# Mutations in an antibody Fv directed at a Neisseria phage associated protein

Target, a phage associated protein from Neisseria: MNELISRINRFGARAKDEQSLLLKVGEICRDAAATWTTRKSESINHTAFTFTVKKDGLKEKVMIVL

Starting Fv, numbered sequentially along each chain: VH: QVQLQESGPGLVKPSETLSLTCTVSGGSADPNKNSWGWIRQPPGKGLEWIGSIYIRRFTLYNPSLKSRVTISVDTSKNQFSLKMNSMTAADTAVYYCARYPVLGASGNVLIFLDNVDYWGQGTLVTVSS VL: QSALTQPPSVSGAPGQRVAISCTGSSALNFEDMNIHWYQQLPRTAPKLLIYGDSRRPSGVPDRFSGSQSGTSASLVITGLQPEDEADYFCQSFDSNSFTHVFGTGTKVTVL

Co-folded model of the target and the binder:
């Protein structure tokens, strides 16, 4: 879990667009044999995504604000 | 140790605007470091989430309240605030400011728990003529 | 109407075990949610009691425990004490609506 979340964090910090973010997070989770869900919320100034990542009975949440 | 203190009027007239401020001590109010929220409790009733502010000042609001609520942060004063327009008697409640803990943050990424770890003491706001 | 439902009250004698349920509506993806619990003593602010379904903050006695299964979560108090008489709320974040949701609350009475 820790290494998986660290990879998502490193890519997400550089992410500039929705499509590349969703593709890369999906790739990272698949490579780690983790499942994930994603949801999107928009405001005037920002678009936010939450990723709920599950592996080995653990659940972690990551929010990425573009 | 983080401490949160609500301040603002205890009495508001119907149709007026409520303005509350939460002063943060023992930590930073910067939304890039911590996430902040407002929660209310009508007397003798349950807890209702009003809204939260996150990294890059992204905000979420309770859909039932969103048209009349604004949450903001003033990092120079280490404070965050609630503004709620068009108050009615149904808005009479104890209002709490709250911290949502952050496990890590980097640029535009927030690794978070969605619980509240620090609550203010609460301030009663009564809406009455 | 809250999407997280709790019994309005439970009671027990000192030393007994009580359990409080927190049940998600069918609209929630409950198994993906982390359930948190708060204790609210009379006329005080809520206090975090359990987070991430089963984790205890420093200073919370181990007679408080939490678990989650299916569409339900449970807070268990063993060795019930008079100071445990309080209101208890579950809470989580619903990723489908991007909202924080509190349970309906449970009053624990110590007989």
């Amino acid at each position: 879990m820790n290494e998986l979340i660290s990879r998502i964090n490193r890519f997400g910090a550089r992410a500039k667009d929705e499509q590349s973010l969703l593709l890369k997070v999906g790739e990272i989770c698949r490579d780690a044999a983790a499942t994930w869900t994603t949801r999107k919320s928009e405001s005037i100034n920002h678009t936010a995504f939450t990723f709920t990542v599950k592996k080995d009975g653990l659940k972690e949440k990551v929010m990425i604000v573009l | 140790q983080v401490q949160l203190q609500e301040s603002g009027p205890g009495l508001v007239k119907p149709s007026e605007t409520l303005s509350l401020t939460c002063t943060v001590s023992g930590g930073s109010a910067d939304p890039n470091k911590n996430s902040w929220g407002w929660i209310r409790q009508p007397p003798g009733k349950g807890l209702e989430w009003i809204g939260s502010i996150y990294i890059r000042r992204f905000t979420l609001y309770n859909p039932s309240l969103k048209s009349r609520v604004t949450i903001s942060v003033d990092t120079s004063k280490n404070q965050f605030s609630l503004k709620m327009n068009s108050m009615t008697a149904a808005d009479t409640a104890v209002y709490y400011c709250a911290r949502y803990p952050v496990l890590g943050a980097s640029g535009n990424v927030l690794i978070f728990l969605d619980n509240v770890d620090y609550w203010g003491q609460g301030t009663l706001v009564t809406v009455s003529s | 109407q809250s999407a997280l439902t709790q019994p309005p009250s439970v009671s027990g004698a000192p030393g007994q075990r009580v359990a409080i349920s927190c049940t998600g509506s069918s609209a929630l993806n409950f198994e993906d949610m982390n359930i948190h619990w708060y204790q609210q003593l009379p006329r005080t602010a809520p206090k975090l009691l359990i987070y991430g379904d089963s984790r205890r903050p420093s200073g919370v006695p181990d007679r408080f425990s939490g678990s989650q299964s299916g569409t339900s979560a449970s807070l268990v108090i063993t060795g019930l004490q008079p100071e445990d008489e309080a209101d208890y709320f579950c809470q989580s974040f619903d990723s489908n609506s991007f909202t924080h949701v509190f349970g309906t609350g449970t009053k624990v009475t110590v007989l």

All structures and effects on binding were computed, and none was tested by experiment.

## N to I at position H:108

H:N108 hydrogen-bonded to the backbone of G12 and V65 and touched A13 (H: and L: mark the binder's heavy and light chains; target residues have no prefix). Introducing isoleucine left predicted affinity about unchanged, and the starting design remained the parent. H:I108 kept the main-chain bond to V65 and lay against G12 and I64, so nonpolar contact may have offset the lost side-chain bonds.

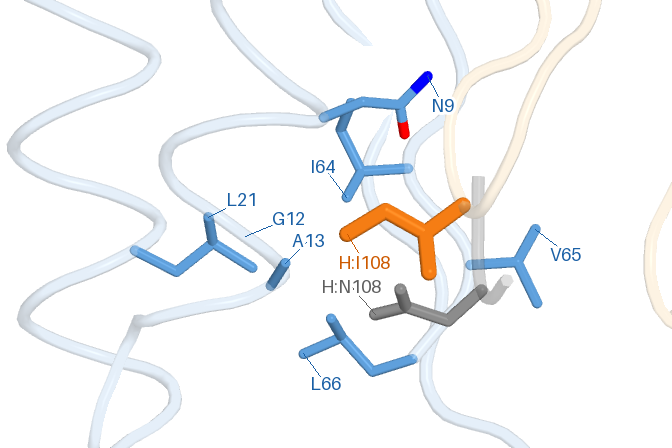
N (gray) to I (orange) at position H:108, with target residues including G12, I64 and V65 in blue. Only one of the repeated predictions is pictured each time, with dashes for its possible hydrogen bonds; the text follows the consensus of the predictions, so the two can differ.

## I to T at position H:111

H:I111 rested against the helical residues I5 and N9. With threonine, predicted binding was better than the parent's, and the mutation was carried forward. H:T111 hydrogen-bonded to N9, suggesting that a hydroxyl suited this polar neighbor better than a hydrocarbon did.

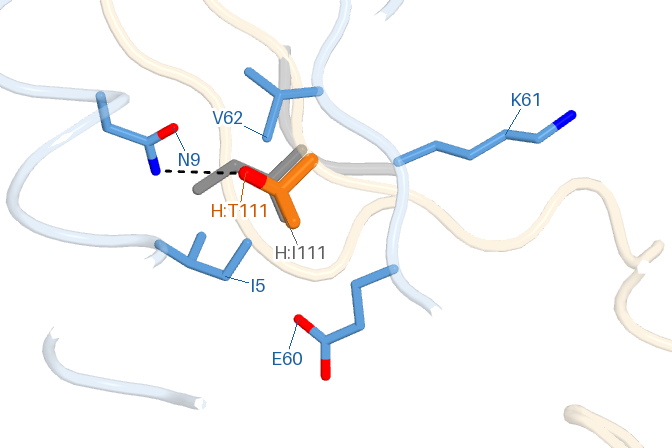
I to T at position H:111, with target I5 and N9.

## F to A at position H:58

The H:F58 ring covered S41, E42, S43, H46, A48, M63 and V65. Alanine was a setback for modeled binding and was discarded. It reached only V65, probably leaving this broad strand surface underfilled.

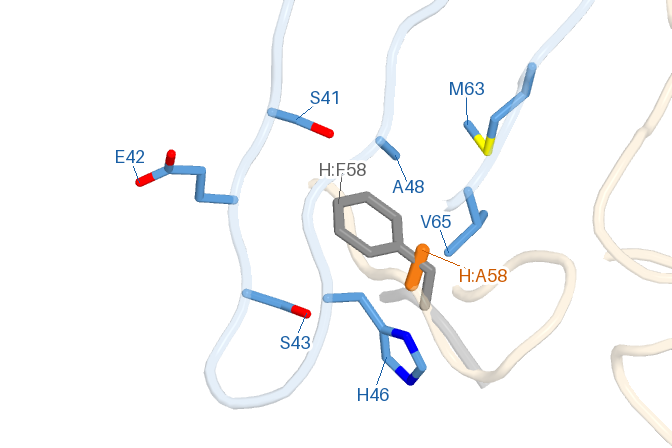
F to A at position H:58, with target S41, H46, M63 and V65.

## N to S at position H:108 and S to N at position L:95

H:N108 bonded to the backbone of G12 and V65, and the L:S95 backbone bonded to R39. Computed affinity after both mutations turned out lower, and the parent was retained. H:S108 kept the G12 bond but held V65 only through its main chain, while L:N95 bonded to T52 instead of R39. Either change could have been responsible.

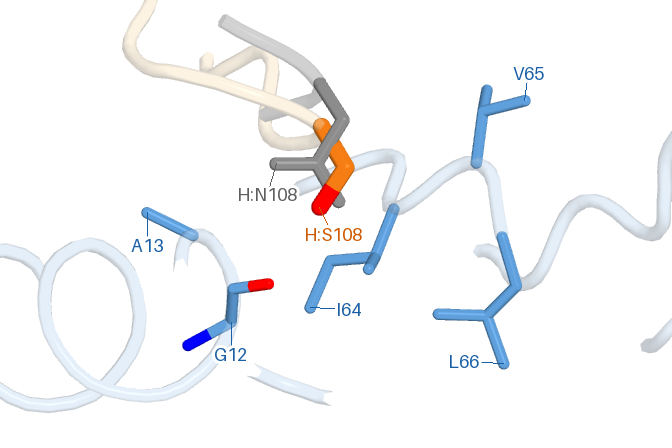
N to S at position H:108, with target G12 and V65.

## V to I at position H:109

H:V109 sat among N9, G12, A13 and I64. By the model's reckoning, the isoleucine mutant was a weaker binder than the parent and was dropped. It additionally reached I8 and V62, while H:R56 traded a bond to V65 for one to H46. The extra bulk may have fitted poorly between helix and strand.

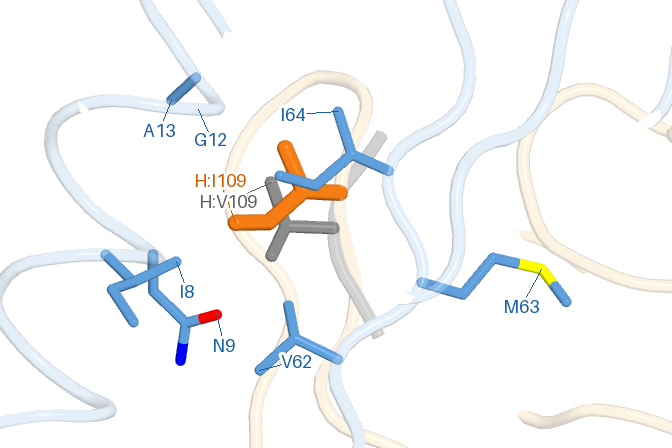
V to I at position H:109, with target I8, N9, V62 and I64.

## N to D at position L:96

L:N96 hydrogen-bonded to R39. Aspartate was predicted to disfavor complex formation strongly and was not kept. L:D96 formed a salt bridge with R39, so the contacts did not explain the loss.

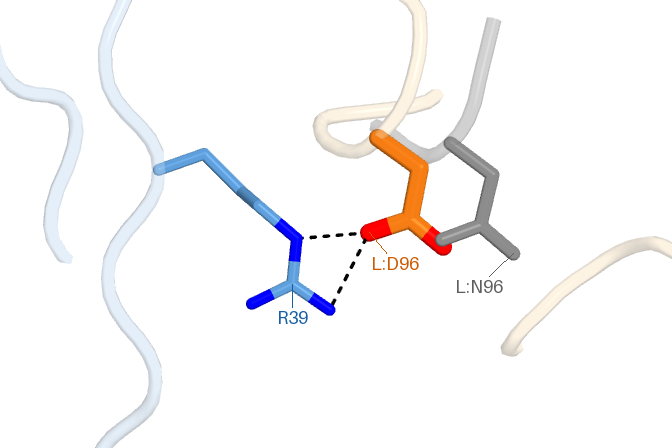
N to D at position L:96, with target R39.

## N to I at position H:108, alongside H:T111

In the parent carrying H:T111, H:N108 still bonded to the backbone of G12 and V65. Introducing isoleucine decreased predicted affinity, and asparagine stayed. H:I108 kept the main-chain bond and touched I64 but, unlike before, not G12, perhaps compensating less for the lost polar bonds.

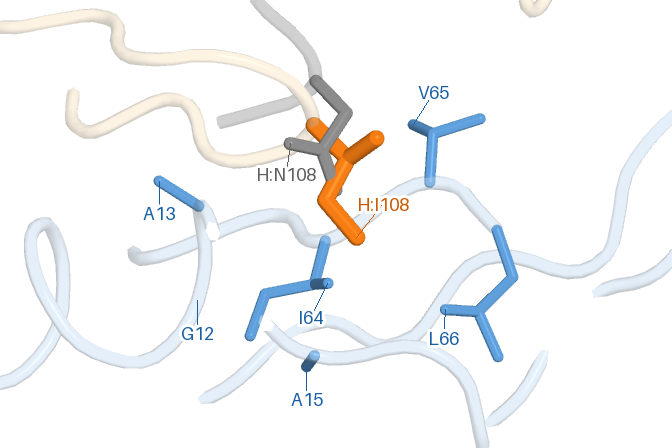
N to I at position H:108, with target G12, I64 and V65.

## R to E at position H:57 and N to R at position H:108

H:R57 had no persistent target contact, whereas H:N108 bonded to G12 and V65. Modeled binding of the double mutant was better, and it became the parent. H:R108 bonded to the backbone of G12, A13 and A15, lay against A13 and V65, and kept the main-chain bond. H:E57 made no lasting contact, and L:E31 gained a salt bridge to K54. Arginine plausibly suited the carbonyls at the helix end, although the two mutations were not separated here.

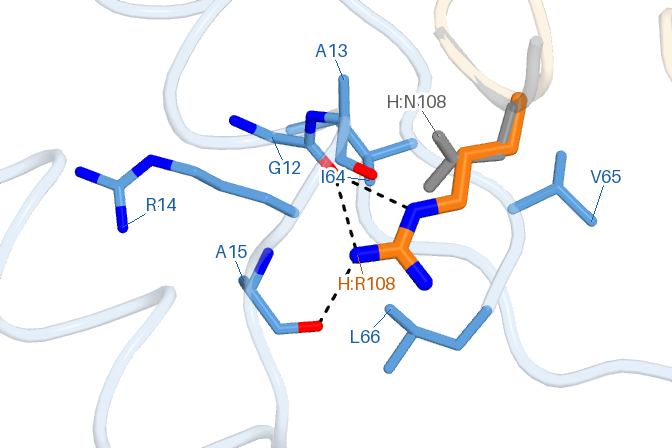
N to R at position H:108, with target G12, A13, A15 and V65.

## F to L at position H:58 and V to I at position H:109

H:F58 spanned the strand surface, and H:V109 touched the helix and I64. Together, the mutations were a large setback for predicted binding, and neither was kept. H:L58 reached only H46, M63 and V65; H:I109 gained I8 but lost A13, as did H:R108. Reduced coverage may have compounded the cost already seen with H:I109 alone.

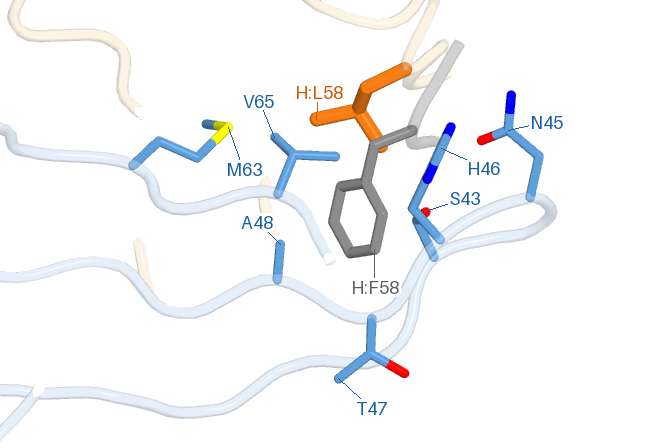
F to L at position H:58, with target H46, M63 and V65.

## N to D at position L:34

L:N34 lay against K59 and bonded to its backbone. Computed affinity with aspartate turned out lower, leaving the parent in place. L:D34 formed salt bridges with K59 and K61, but the backbone bond disappeared, along with the L:E31 bridge to K54 and the contacts of H:L103 and H:L113 with E60. These losses may have outweighed the new charge pairs.

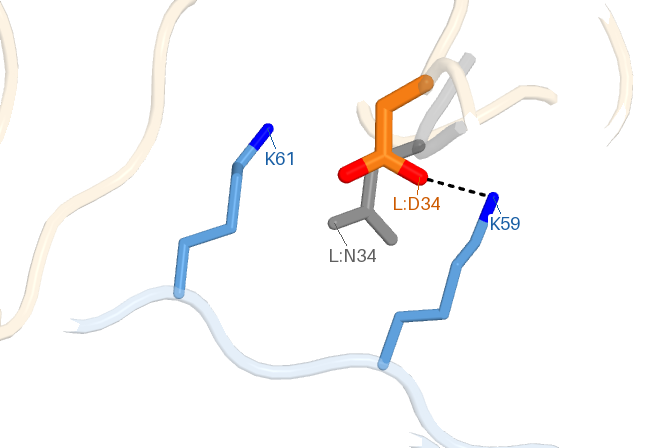
N to D at position L:34, with target K59 and K61.

## T to S at position H:59

H:T59 only grazed S43. In the model, the serine mutant was about as good a binder as the parent, which was retained. H:S59 had no stable contact and L:F98 lost touch with S41, suggesting that neither interaction mattered much.

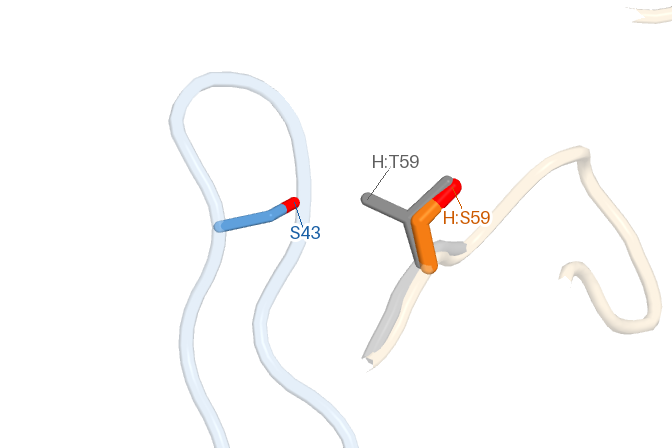
T to S at position H:59, with target S43.

## R to G at position H:108

H:R108 bonded to the backbone of G12, A13 and A15 and leaned on A13 and V65. Glycine was predicted to disfavor complex formation strongly and was rejected. Only the main-chain bond to V65 survived at this position, and contacts with E60 and the L:E31 bridge to K54 were also lost. The arginine side chain therefore appeared to help anchor the loop.

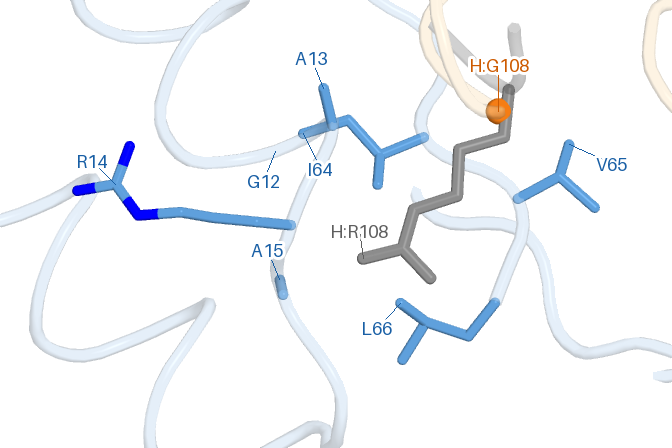
R to G at position H:108, with target G12, A13, A15 and V65.

## D to L at position L:32

L:D32 formed a salt bridge with K54. Introducing leucine increased predicted affinity, and this mutant became the parent. L:L32 nestled against T35, T37 and K54. The threonine methyl groups and lysine methylenes probably offered a nonpolar patch, while L:E31 still paired with the lysine's charge.

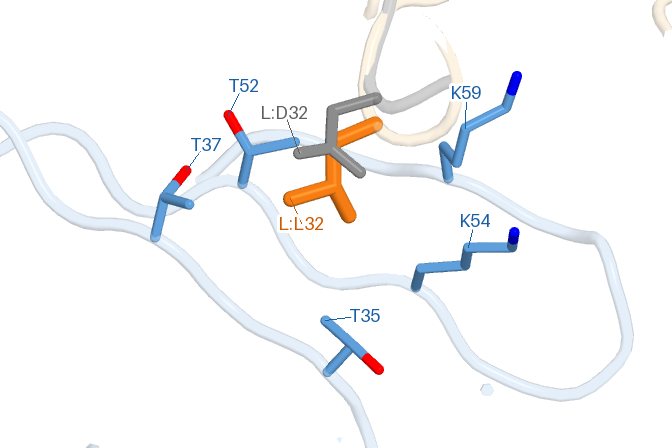
D to L at position L:32, with target T35, T37 and K54.

## T to S at position H:59 and D to S at position H:114

H:T59 brushed S43, and H:D114 lay against K61 in a salt bridge. With both serines, modeled binding was far worse than the parent's, and the pair was discarded. Neither serine held a target contact, and H:R108 lost its bond to G12. Because the H:59 mutation alone had been neutral in an earlier parent, the missing salt bridge was the likelier cause.

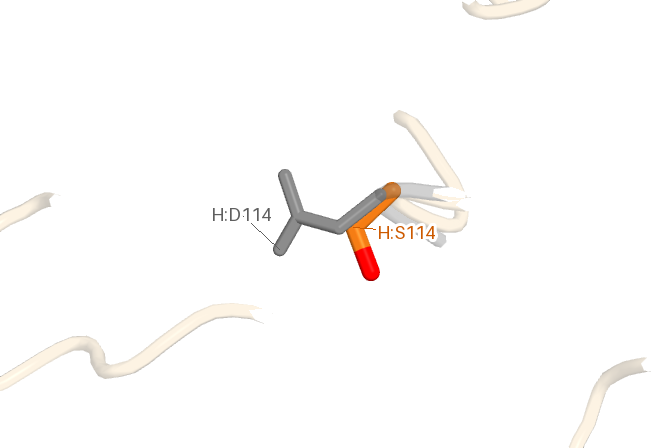
D to S at position H:114, with the old binder superimposed on the new pose and no target residue near enough to draw.

## F to I at position H:58 and F to T at position L:98

H:F58 covered the strands around H46, and L:F98 touched R39 and S41. The paired mutations were roughly neutral for predicted binding and were not adopted. H:I58 kept H46, A48, M63 and V65, while L:T98 scarcely reached R39. H:R108 gained a bond to V65 as H:R56 lost its bonds to V65 and L66. The contacts did not clearly account for this tolerance.

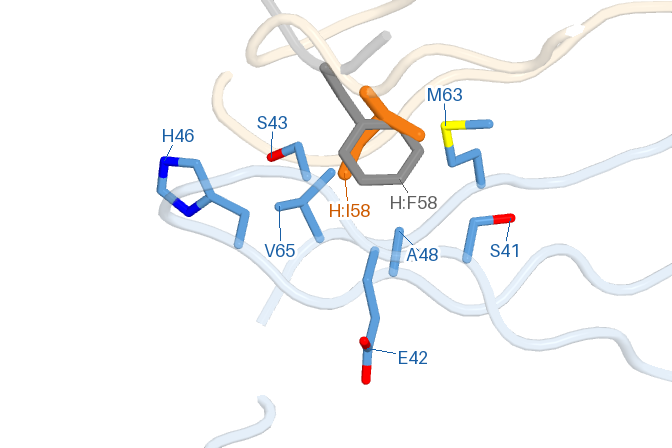
F to I at position H:58, with target H46, A48, M63 and V65.

## R to I at position H:108

H:R108 engaged V65 and the backbone of G12, A13 and A15. Computed affinity with isoleucine turned out lower, so arginine stayed. H:I108 kept the main-chain bond and touched G12, A13 and I64, but nonpolar contact apparently could not replace arginine's hydrogen bonds.

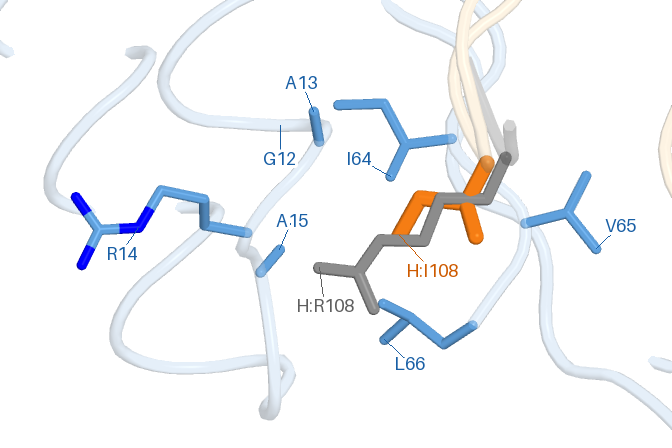
R to I at position H:108, with target G12, A13, A15 and I64.

## F to M at position H:58 and N to T at position L:96

H:F58 occupied its broad patch, while L:N96 now only skimmed R39. By the model's reckoning, the double mutant bound about as well as the parent, which was kept. H:M58 preserved all the ring's contacts except V65, and the L:T96 backbone bonded to R39. Long, flexible methionine may have stood in for the ring.

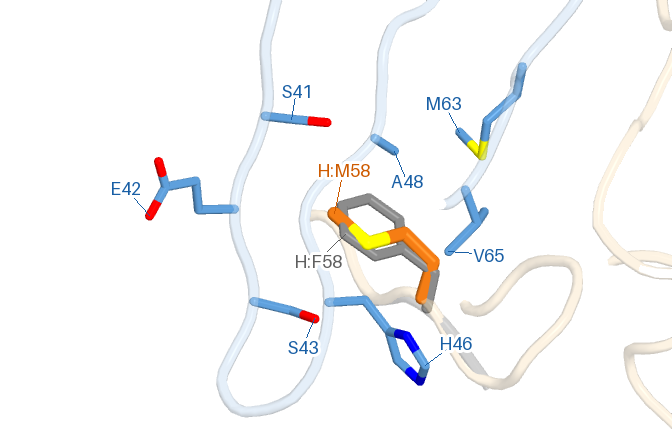
F to M at position H:58, with target S41, H46, A48 and M63.

## L to F at position H:110

H:L110 rested on M63 and shared a main-chain hydrogen bond with it. Phenylalanine was predicted to disfavor complex formation and was not retained. The bond persisted, but side-chain contact with M63 was lost, perhaps because the rigid ring could not settle where leucine had.

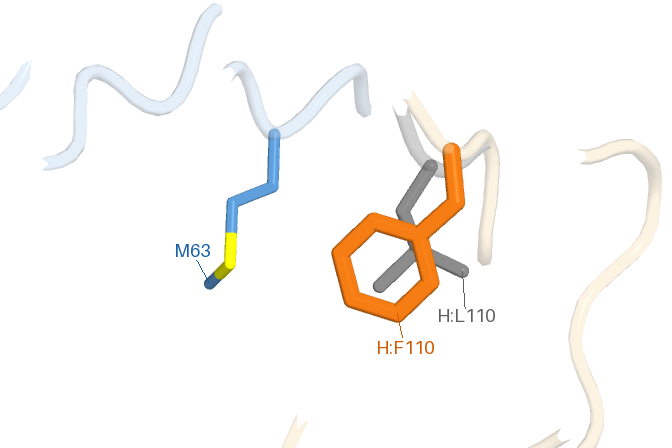
L to F at position H:110, with target M63.

## Final design and target preferences

The best design overall was: VH: QVQLQESGPGLVKPSETLSLTCTVSGGSADPNKNSWGWIRQPPGKGLEWIGSIYIREFTLYNPSLKSRVTISVDTSKNQFSLKMNSMTAADTAVYYCARYPVLGASGRVLTFLDNVDYWGQGTLVTVSS VL: QSALTQPPSVSGAPGQRVAISCTGSSALNFELMNIHWYQQLPRTAPKLLIYGDSRRPSGVPDRFSGSQSGTSASLVITGLQPEDEADYFCQSFDSNSFTHVFGTGTKVTVL

It carried R to E at position H:57, N to R at position H:108, I to T at position H:111 and D to L at position L:32. Its predicted binding was far better than that of the starting design, and its interface was modeled with confidence.

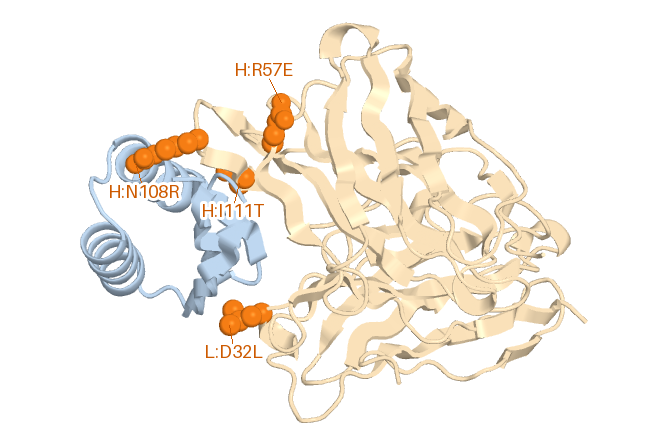
The final complex, with the target in pale blue, the binder in pale orange and side chains differing from the start as orange spheres.

The predictions favored a CDR-H3 loop that paired its backbone with the target strand, through H:108, H:110 and H:112 to V65, M63 and K61. Along that loop they preferred arginine at H:108 for the backbone at the helix end, compact valine at H:109, leucine at H:110 against M63, threonine at H:111 for N9 and, probably, an acid at H:114 for K61. Elsewhere, they favored a sizable hydrophobic residue at H:58, where phenylalanine was retained and isoleucine and methionine were tolerated in double mutants. On the light chain, they preferred leucine at L:32 against T35, T37 and K54, and asparagine at L:34 for the K59 backbone.

The predictions argued against stripping the side chain at H:58 or H:108, enlarging H:109 or H:110, and placing aspartate at L:34 or L:96, where new salt bridges accompanied weaker modeled binding.